The target is a molybdopterin-binding protein from Bacteroidota, or possibly one domain of it.

Target sequence: MKKISIAIALFISTQTMAQTPLAPTENFSIEGKTDQPKTISLTDLKGLAVVHIDSLVITNHLHQKKSVLKNITGVLLKDVLEKVIITQPNPKLLSEYYFVCIASDNYKAVFSWNELFNNELGKHVMIITGVDGKTGQAMDSRIALISPTDEATGRRYVKGLQKIIIERAL

Starting nanobody, numbered sequentially along the chain: QVQLVESGGGLVQAEGSLRLSCLVSGDISSSGIYGWYRQAPGKQREFVARIFSNGLKMYADSVRGRFTISKDNSKKTLYLQMGSLQPEDTAVYYCRLLSFGSYWGQGTQVTVSS

Here is the predicted structure of the unmutated complex.
């Protein structure tokens, strides 16, 4: 006599989420090497020229396809940044400047001033405000940033854009 | 040393279709930005469609949903499939390659009659 059924609770492997769910953003700040830091809302972006991409493959750092974004709308990052005065003593020094784009989960991507203002790439780097027919609050990240002409497009895909810091190389 | 030669233009009735081709020759890589532009009489040359080395495609709003850009790397040929053509699509169509320089084809005439 004695059956002991040990109800072994399912061993739920404790998956510590490496990152919490992305907090969506409805505005982002532009700070750093500027005398006039700004907060840019989704409404502020509506005054800029709209760009559209029908389809974009998102690839990781190993160039593996992870997803496809469809019906992408937004504005060029350079058009947003042209509203901001960079604190610099001499325009020739702009080649030493860069922008740190920071997501709400602290993911970061960097663009140089030359990439945005002195290169074909800058004609395509965009702030996304709509994907798959979802815009504003219906969009999961609300505001995102992408460089769609990158070979590994996921490397500079900043979902939940929170902050852009203007910095100068030391 | 890079040459681009367009073909496939002609006269077509409204709502019709055409497929333009652009044969690329010379010492080029498969990487580069290929595009189609057009110029109507008395107007500035305007962007129509573009395809990037990563396969990203972009279109002018006026042609989105009607035109499709594609590229066959084995044939070194850029295509523009044009559907639902309207008289306003009448123009000389140019292909372009942006690589180490900017290269243009000679153009091919597309005329859409009503």
């Amino acid at each position: 006599m004695k059956k002991i059924s040990i109800a072994i609770a399912l061993f739920i492997s404790t998956q510590t989420m490496a990152q919490t769910p992305l907090a969506p953003t409805e505005n982002f700040s532009i700070e750093g090497k500027t005398d006039q830091p700004k907060t840019i809302s989704l409404t502020d972006l509506k005054g800029l020229a709209v760009v559209h991409i029908d389809s974009l493959v998102i690839t990781n750092h190993l160039h593996q396809k992870k997803s496809v974004l469809k019906n992408i709308t937004g504005v060029l990052l350079k058009d947003v940044l042209e509203k901001v005065i960079i604190t610099q003593p001499n325009p020739k020094l702009l080649s030493e400047y860069y922008f740190v784009c920071i997501a709400s989960d602290n993911y970061k991507a960097v663009f140089s001033w030359n990439e945005l203002f002195n290169n074909e790439l800058g004609k395509h780097v965009m702030i996304i405000t709509g994907v798959d027919g979802k815009t504003g609050q219906a969009m999961d990240s609300r505001i995102a940033l992408i460089s769609p002409t990158d070979e590994a497009t996921g490397r500079r895909y900043v979902k939940g854009l929170q902050k852009i810091i203007i910095e100068r190389a030391l | 040393q890079v040459q681009l030669v367009e073909s496939g233009g002609g006269l077509v009735q409204a709502e019709g279709s055409l497929r333009l081709s652009c044969l690329v020759s010379g010492d080029i890589s498969s990487s580069g930005i290929y595009g189609w532009y057009r110029q109507a009489p008395g107007k500035q040359r305007e962007f129509v469609a573009r395809i990037f080395s990563n396969g990203l495609k972009m279109y002018a709003d006026s042609v989105r949903g009607r035109f499709t850009i594609s590229k066959d790397n084995s044939k070194k040929t850029l295509y523009l499939q044009m559907g639902s053509l309207q008289p306003e699509d009448t123009a000389v169509y140019y292909c372009r390659l942006l690589s180490f320089g900017s290269y243009w084809g000679q153009g091919t005439q597309v005329t859409v009659s009503s």

All structures here are computed, and every statement about binding is a prediction drawn from a modeled interface, not a measurement.

The first variant combines N54S and M58Q in the nanobody's CDR2, and its predicted affinity is lower than that of the starting design. Both replacements shorten or make more polar a side chain, but neither sequence has a reliable placement on the target, so no contact explains the difference. The starting sequence remains the working design.

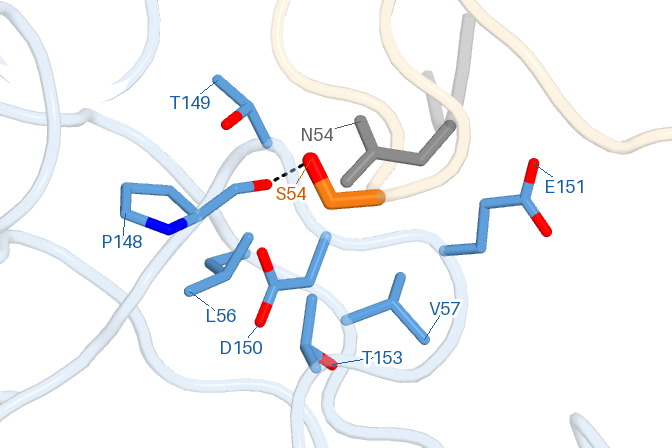
Close-up of N54S near target residues including Pro148, Thr149 and Asp150, with the old side chain in gray, the new one in orange and the target's residues in blue. Throughout, dashed lines are the polar contacts of just the one model drawn; only those that persist from model to model count as bonds in the text.

I33Y in CDR1 together with L98F in CDR3 is predicted to diminish binding. Two aliphatic side chains become aromatic, yet the binding mode stays uncertain and the effects cannot be separated. Neither is kept.

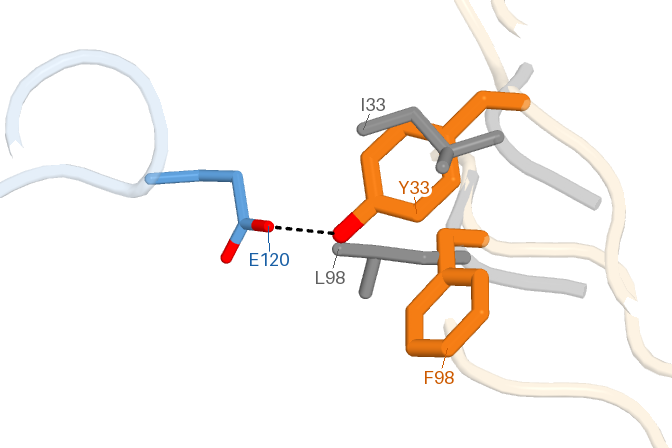
Close-up of I33Y and L98F with the target's Glu120.

S53A in CDR2 is predicted to be harmful. It removes a hydroxyl group, but without a dependable model of the complex the cause is unclear. The working design is unchanged.

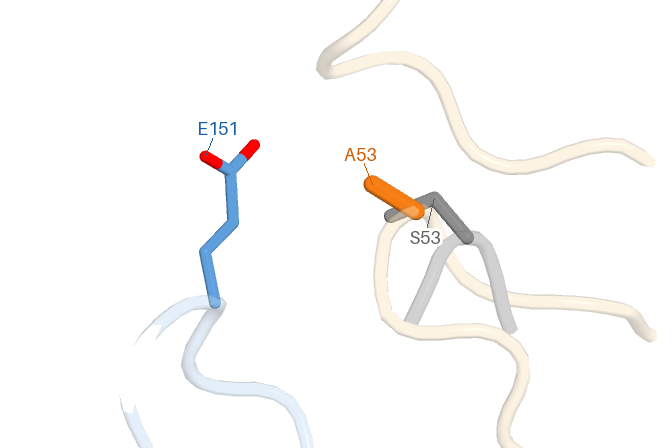
Close-up of S53A with the target's Glu151.

With L56V in CDR2 and F100Y in CDR3, the nanobody is predicted to bind better. The complex now has a defined geometry, in which Val56 rests against Ile53 on a target strand, while Tyr100 makes no lasting contact. A short, branched hydrophobic side chain plausibly suits the isoleucine, although the gain belongs to the pair. This variant becomes the working design.

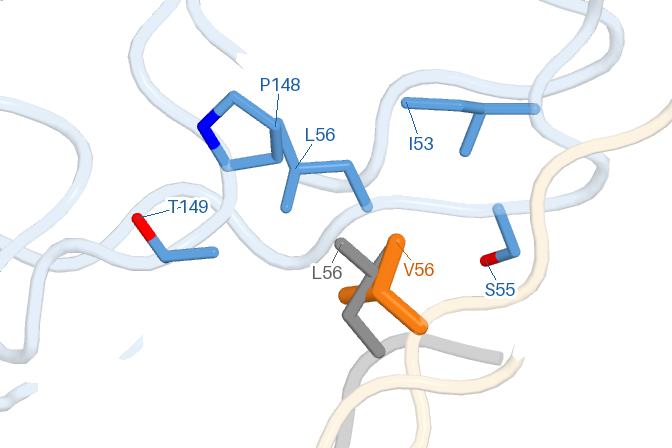
Close-up of L56V with target residues including Ile53, Ser55 and Pro148.

Combining I33Y with the reversion V56L gives a much lower predicted affinity. Previously, the nanobody's Ile33 had no persistent contact and its Val56 lay against the target's Ile53; now the complex cannot be modeled with confidence. Extra bulk at either position could be responsible, and both replacements are dropped.

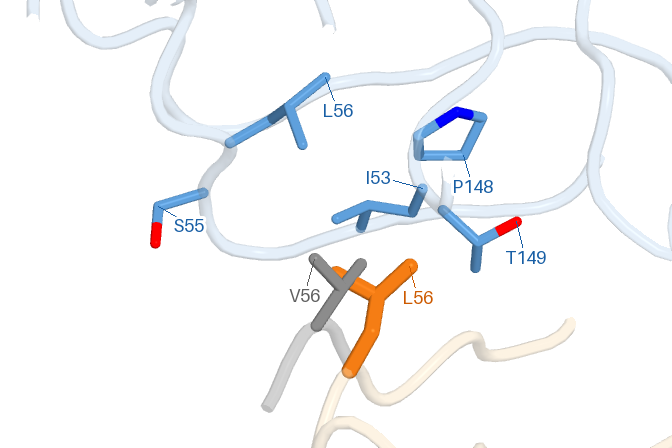
Close-up of V56L with target residues including Ile53, Ser55 and Pro148.

L98T in CDR3 is predicted to boost binding. Like the leucine before it, Thr98 sits against Glu120 in a target helix. Since the partner is the same, a reasonable inference is that a smaller, polar side chain is a better neighbor for a carboxylate than a purely hydrophobic one. Thr98 joins the working design.

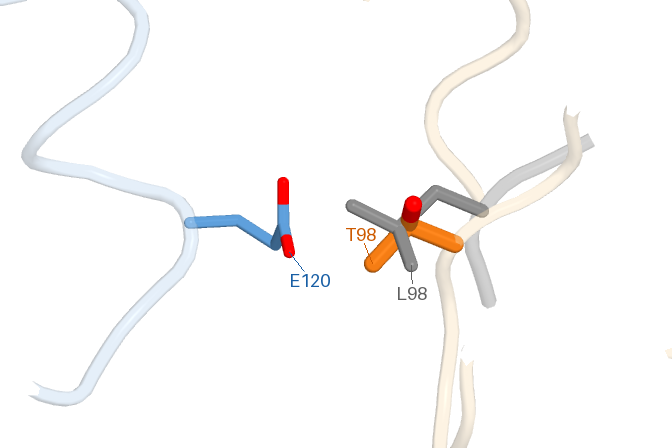
Close-up of L98T with the target's Glu120.

The pair I33P and Y59K is predicted to be harmless, leaving binding about the same. Pro33 only grazes the target's Glu120, against which Ile33 packed. In CDR2, Lys59 keeps the main-chain hydrogen bond to the target's His52, adds packing there, and replaces the tyrosine's packing on the target's Asp54 with a salt bridge. In the framework, Arg64 gains a hydrogen bond to the target's Thr73, but Asp61 loses its hold on His52. These gains and losses may cancel, and the working design stays as it is.

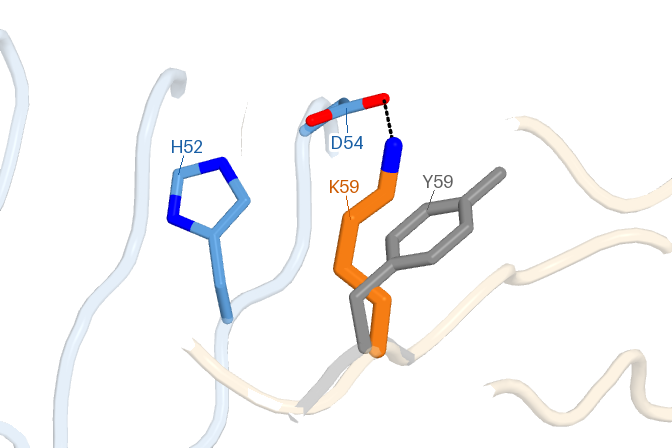
Close-up of Y59K with the target's His52 and Asp54.

A variant carrying I33W and N54T is predicted to bind worse. Trp33 extends beyond the target's Glu120 to His124 and Thr149, and the nanobody's Arg96 gains a salt bridge with Glu120. However, Thr54 loses the hydrogen bond that Asn54 makes to the backbone of Pro148 in a target loop. That loss may outweigh the added packing, or the tryptophan may itself fit poorly. The variant is set aside.

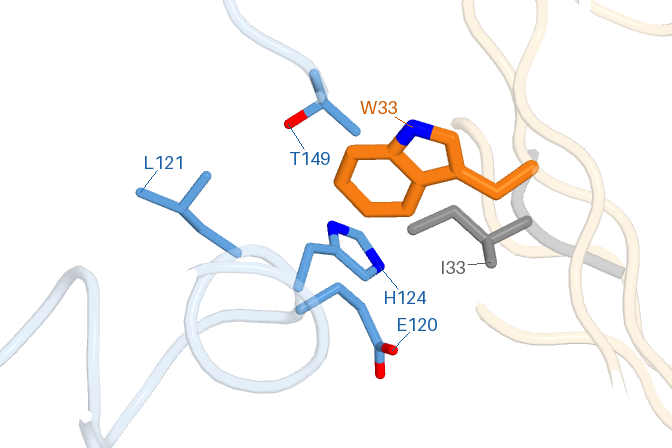
Close-up of I33W with the target's Glu120, Leu121, His124 and Thr149.

Predicted affinity is higher with I28V in CDR1 and S102E in CDR3. Position 28 has no stable target contact before or after. Glu102 lightly brushes the target's Lys123, where serine made no contact, and the nanobody's Arg96 forms a salt bridge with the target's Glu120. Better charge matching along this helix is a possible explanation, though neither replacement is tested alone. Both are carried forward.

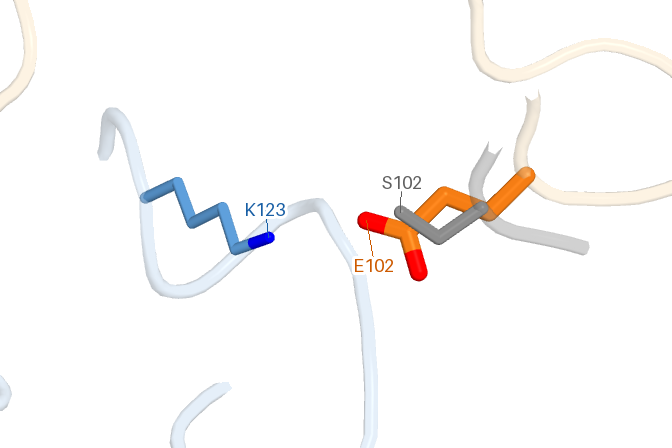
Close-up of S102E with the target's Lys123.

N54S paired with M58L is predicted to diminish binding sharply. In the working design, Asn54 bonds to the backbone of the target's Pro148, and Met58 nestles among the target's Val51, Ile53, His124 and Met126. The variant has no reliable binding mode. Serine may be too short for the hydrogen bond, and branched leucine may fit where flexible methionine lies less readily. Asn54 and Met58 are retained.

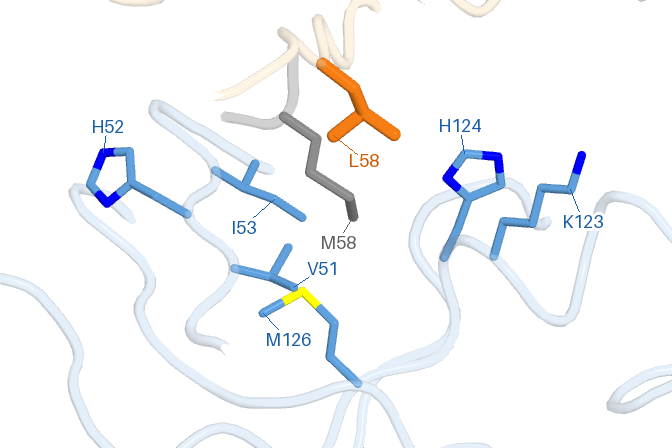
Close-up of M58L with target residues including Val51, Ile53, His124 and Met126.

Y59H on its own is predicted to be harmful. The main-chain hydrogen bond to the target's His52 survives, as expected for a bond that does not use the side chain, but the packing on the target's Asp54 disappears. The smaller ring may not reach far enough, and new contact between the nanobody's Arg50 and the target's Lys123 does not compensate. Tyr59 stays.

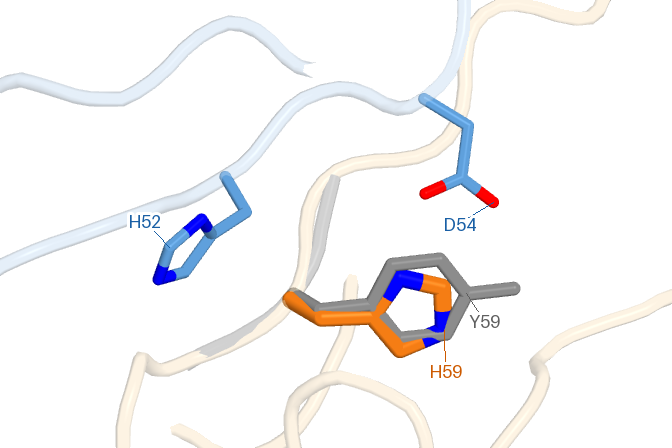
Close-up of Y59H with the target's His52 and Asp54.

The Y59N variant is predicted to bind worse. Asn59 likewise keeps the bond to the target's His52 and loses contact with Asp54, while the nanobody's Val56 gains contact with the target's Leu56. Together with the histidine and lysine variants, this suggests that position 59 benefits from a side chain long enough to reach Asp54. The working design again keeps its tyrosine.

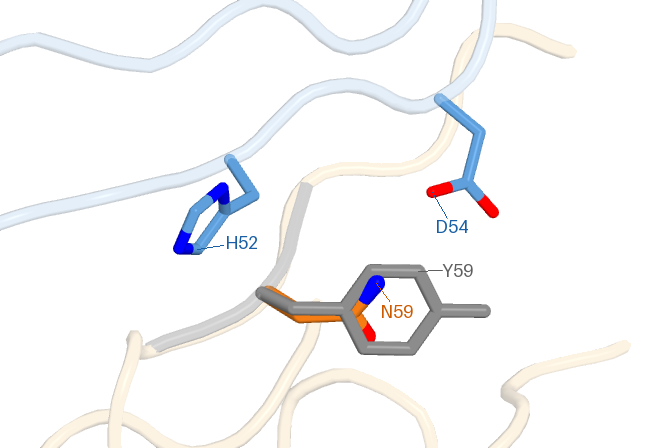
Close-up of Y59N with the target's His52 and Asp54.

For I33R with N54R, predicted affinity is far lower. Arg33 forms a salt bridge with the target's Glu120, whereas Ile33 at this stage only skims Glu120 and His124. Arg54 trades the bond to the target's Pro148 for bonds to the backbone of Thr149 and Asp150. These contacts look favorable and do not explain the result, although two long cationic side chains could be costly to accommodate. Neither is adopted.

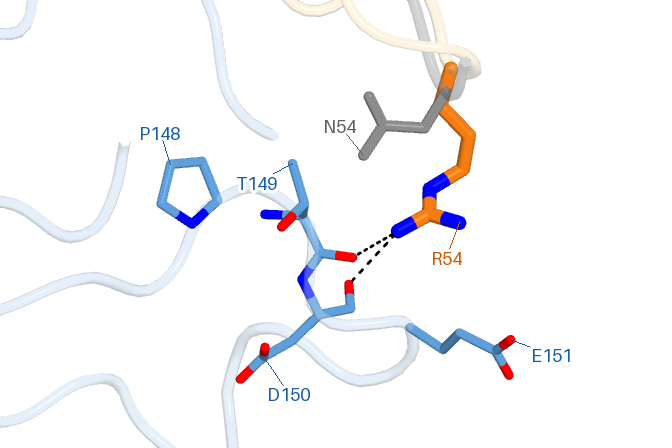
Close-up of N54R with the target's Pro148, Thr149, Asp150 and Glu151.

G32A in CDR1 together with S53A in CDR2 is predicted to be helpful. Neither position engages the target steadily before or after, so any benefit is presumably indirect, perhaps through loop shape. S53A alone was predicted to be harmful in the starting design, so either Ala32 supplies the gain or the effect of Ala53 depends on its surroundings. Both enter the working design.

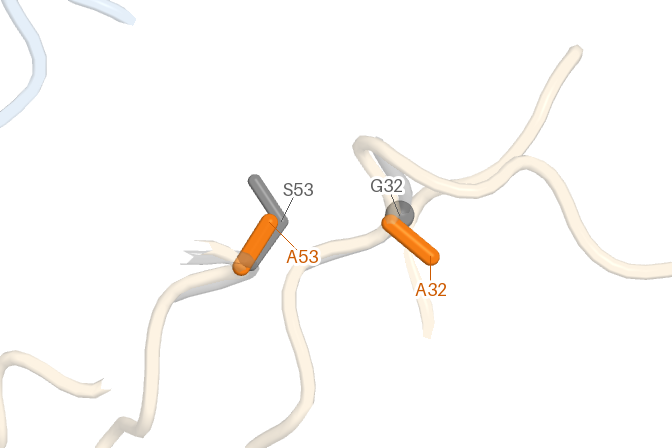
Close-up of G32A and S53A, with no target residue near enough to be drawn.

I33L with V56L is predicted to diminish binding. Leu33 packs against the target's Glu120 and Lys123, and the nanobody's Leu56 reaches the target's Pro148 as well as Ile53. Meanwhile, the nanobody loses hydrogen bonds from Asn54 to Pro148, from Lys57 to Asp54 and from Asp61 to His52. Its Arg64 gains a bond to His52, but its Arg50 comes close to the like-charged Lys123. The larger residue at 56 may displace CDR2, though the two replacements are not separated. Both are discarded.

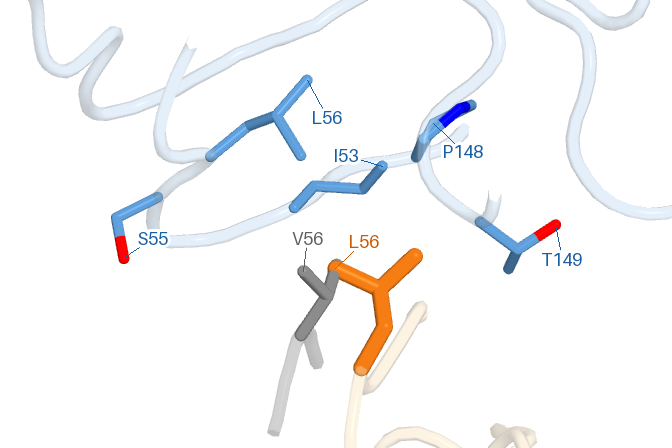
Close-up of V56L with target residues including Ile53, Pro148 and Thr149.

The single replacement I33E is predicted to boost binding. Where isoleucine made only glancing contact, Glu33 packs against the target's His124 and hydrogen-bonds to it. The nanobody's Met58 also reaches the target's Leu76 and its Arg50 packs on Lys123, while its Lys57 loses the main-chain bond to Asp54. The new bond to His124 appears to outweigh this loss and the nearby negative charge of the target's Glu120. Glu33 is kept.

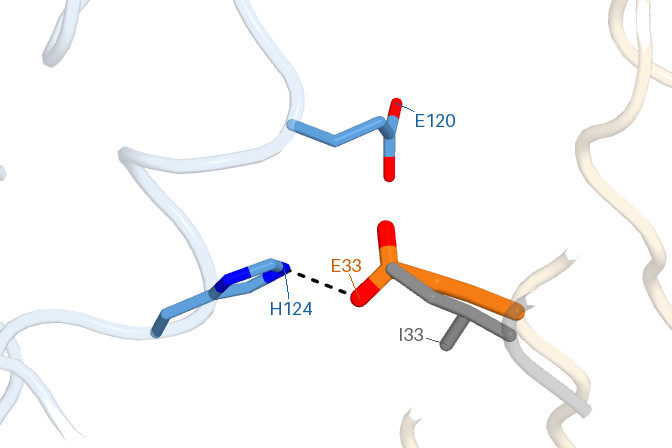
Close-up of I33E with the target's Glu120 and His124.

The resulting design is the best overall, with a confidently modeled interface and a much higher predicted affinity than the start. It carries I28V, G32A, I33E, S53A, L56V, L98T, F100Y and S102E.

Final sequence: QVQLVESGGGLVQAEGSLRLSCLVSGDVSSSAEYGWYRQAPGKQREFVARIFANGVKMYADSVRGRFTISKDNSKKTLYLQMGSLQPEDTAVYYCRLTSYGEYWGQGTQVTVSS

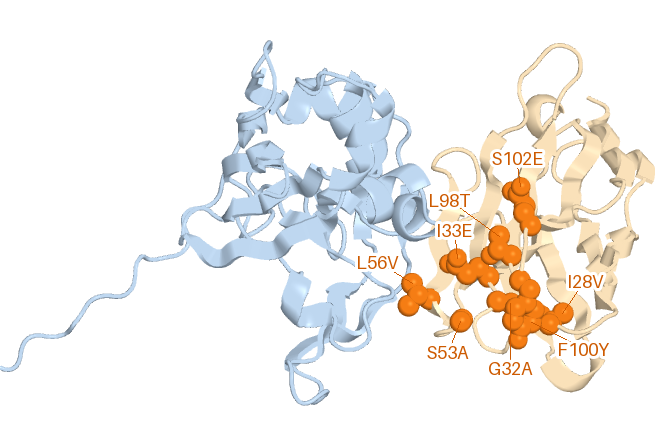
The whole final complex, with the target in pale blue, the nanobody in pale orange and the side chains that differ from the start as orange spheres.

For this target, the predictions favor a hydrophobic CDR2 core surrounded by well-placed hydrogen bonds. The nanobody's Met58 lies among the target's Val51, Ile53, Leu76, His124 and Met126, supported by compact Val56 on Ile53, Phe47 on Val51 and Phe52 on His124 and Thr149. Its Asn54, Tyr59 and Asp61 bond to the target backbone at Pro148, His52 and Val50, respectively. A long side chain is favored at 59, although the tyrosine's packing on the target's Asp54 is absent from the final model.

Along the target helix, the predictions favor polar partners: glutamate at nanobody position 33 for His124, arginine at 96 and small threonine at 98 for Glu120, and Arg50 for the backbone of Lys123. They disfavor histidine or asparagine at 59. On the weaker evidence of paired replacements, they also argue against aromatic residues or arginine at 33, leucine at 56, and giving up Asn54 or Met58. Added packing or a new salt bridge does not by itself raise predicted affinity, particularly when the hydrogen bond to the target's Pro148 is lost.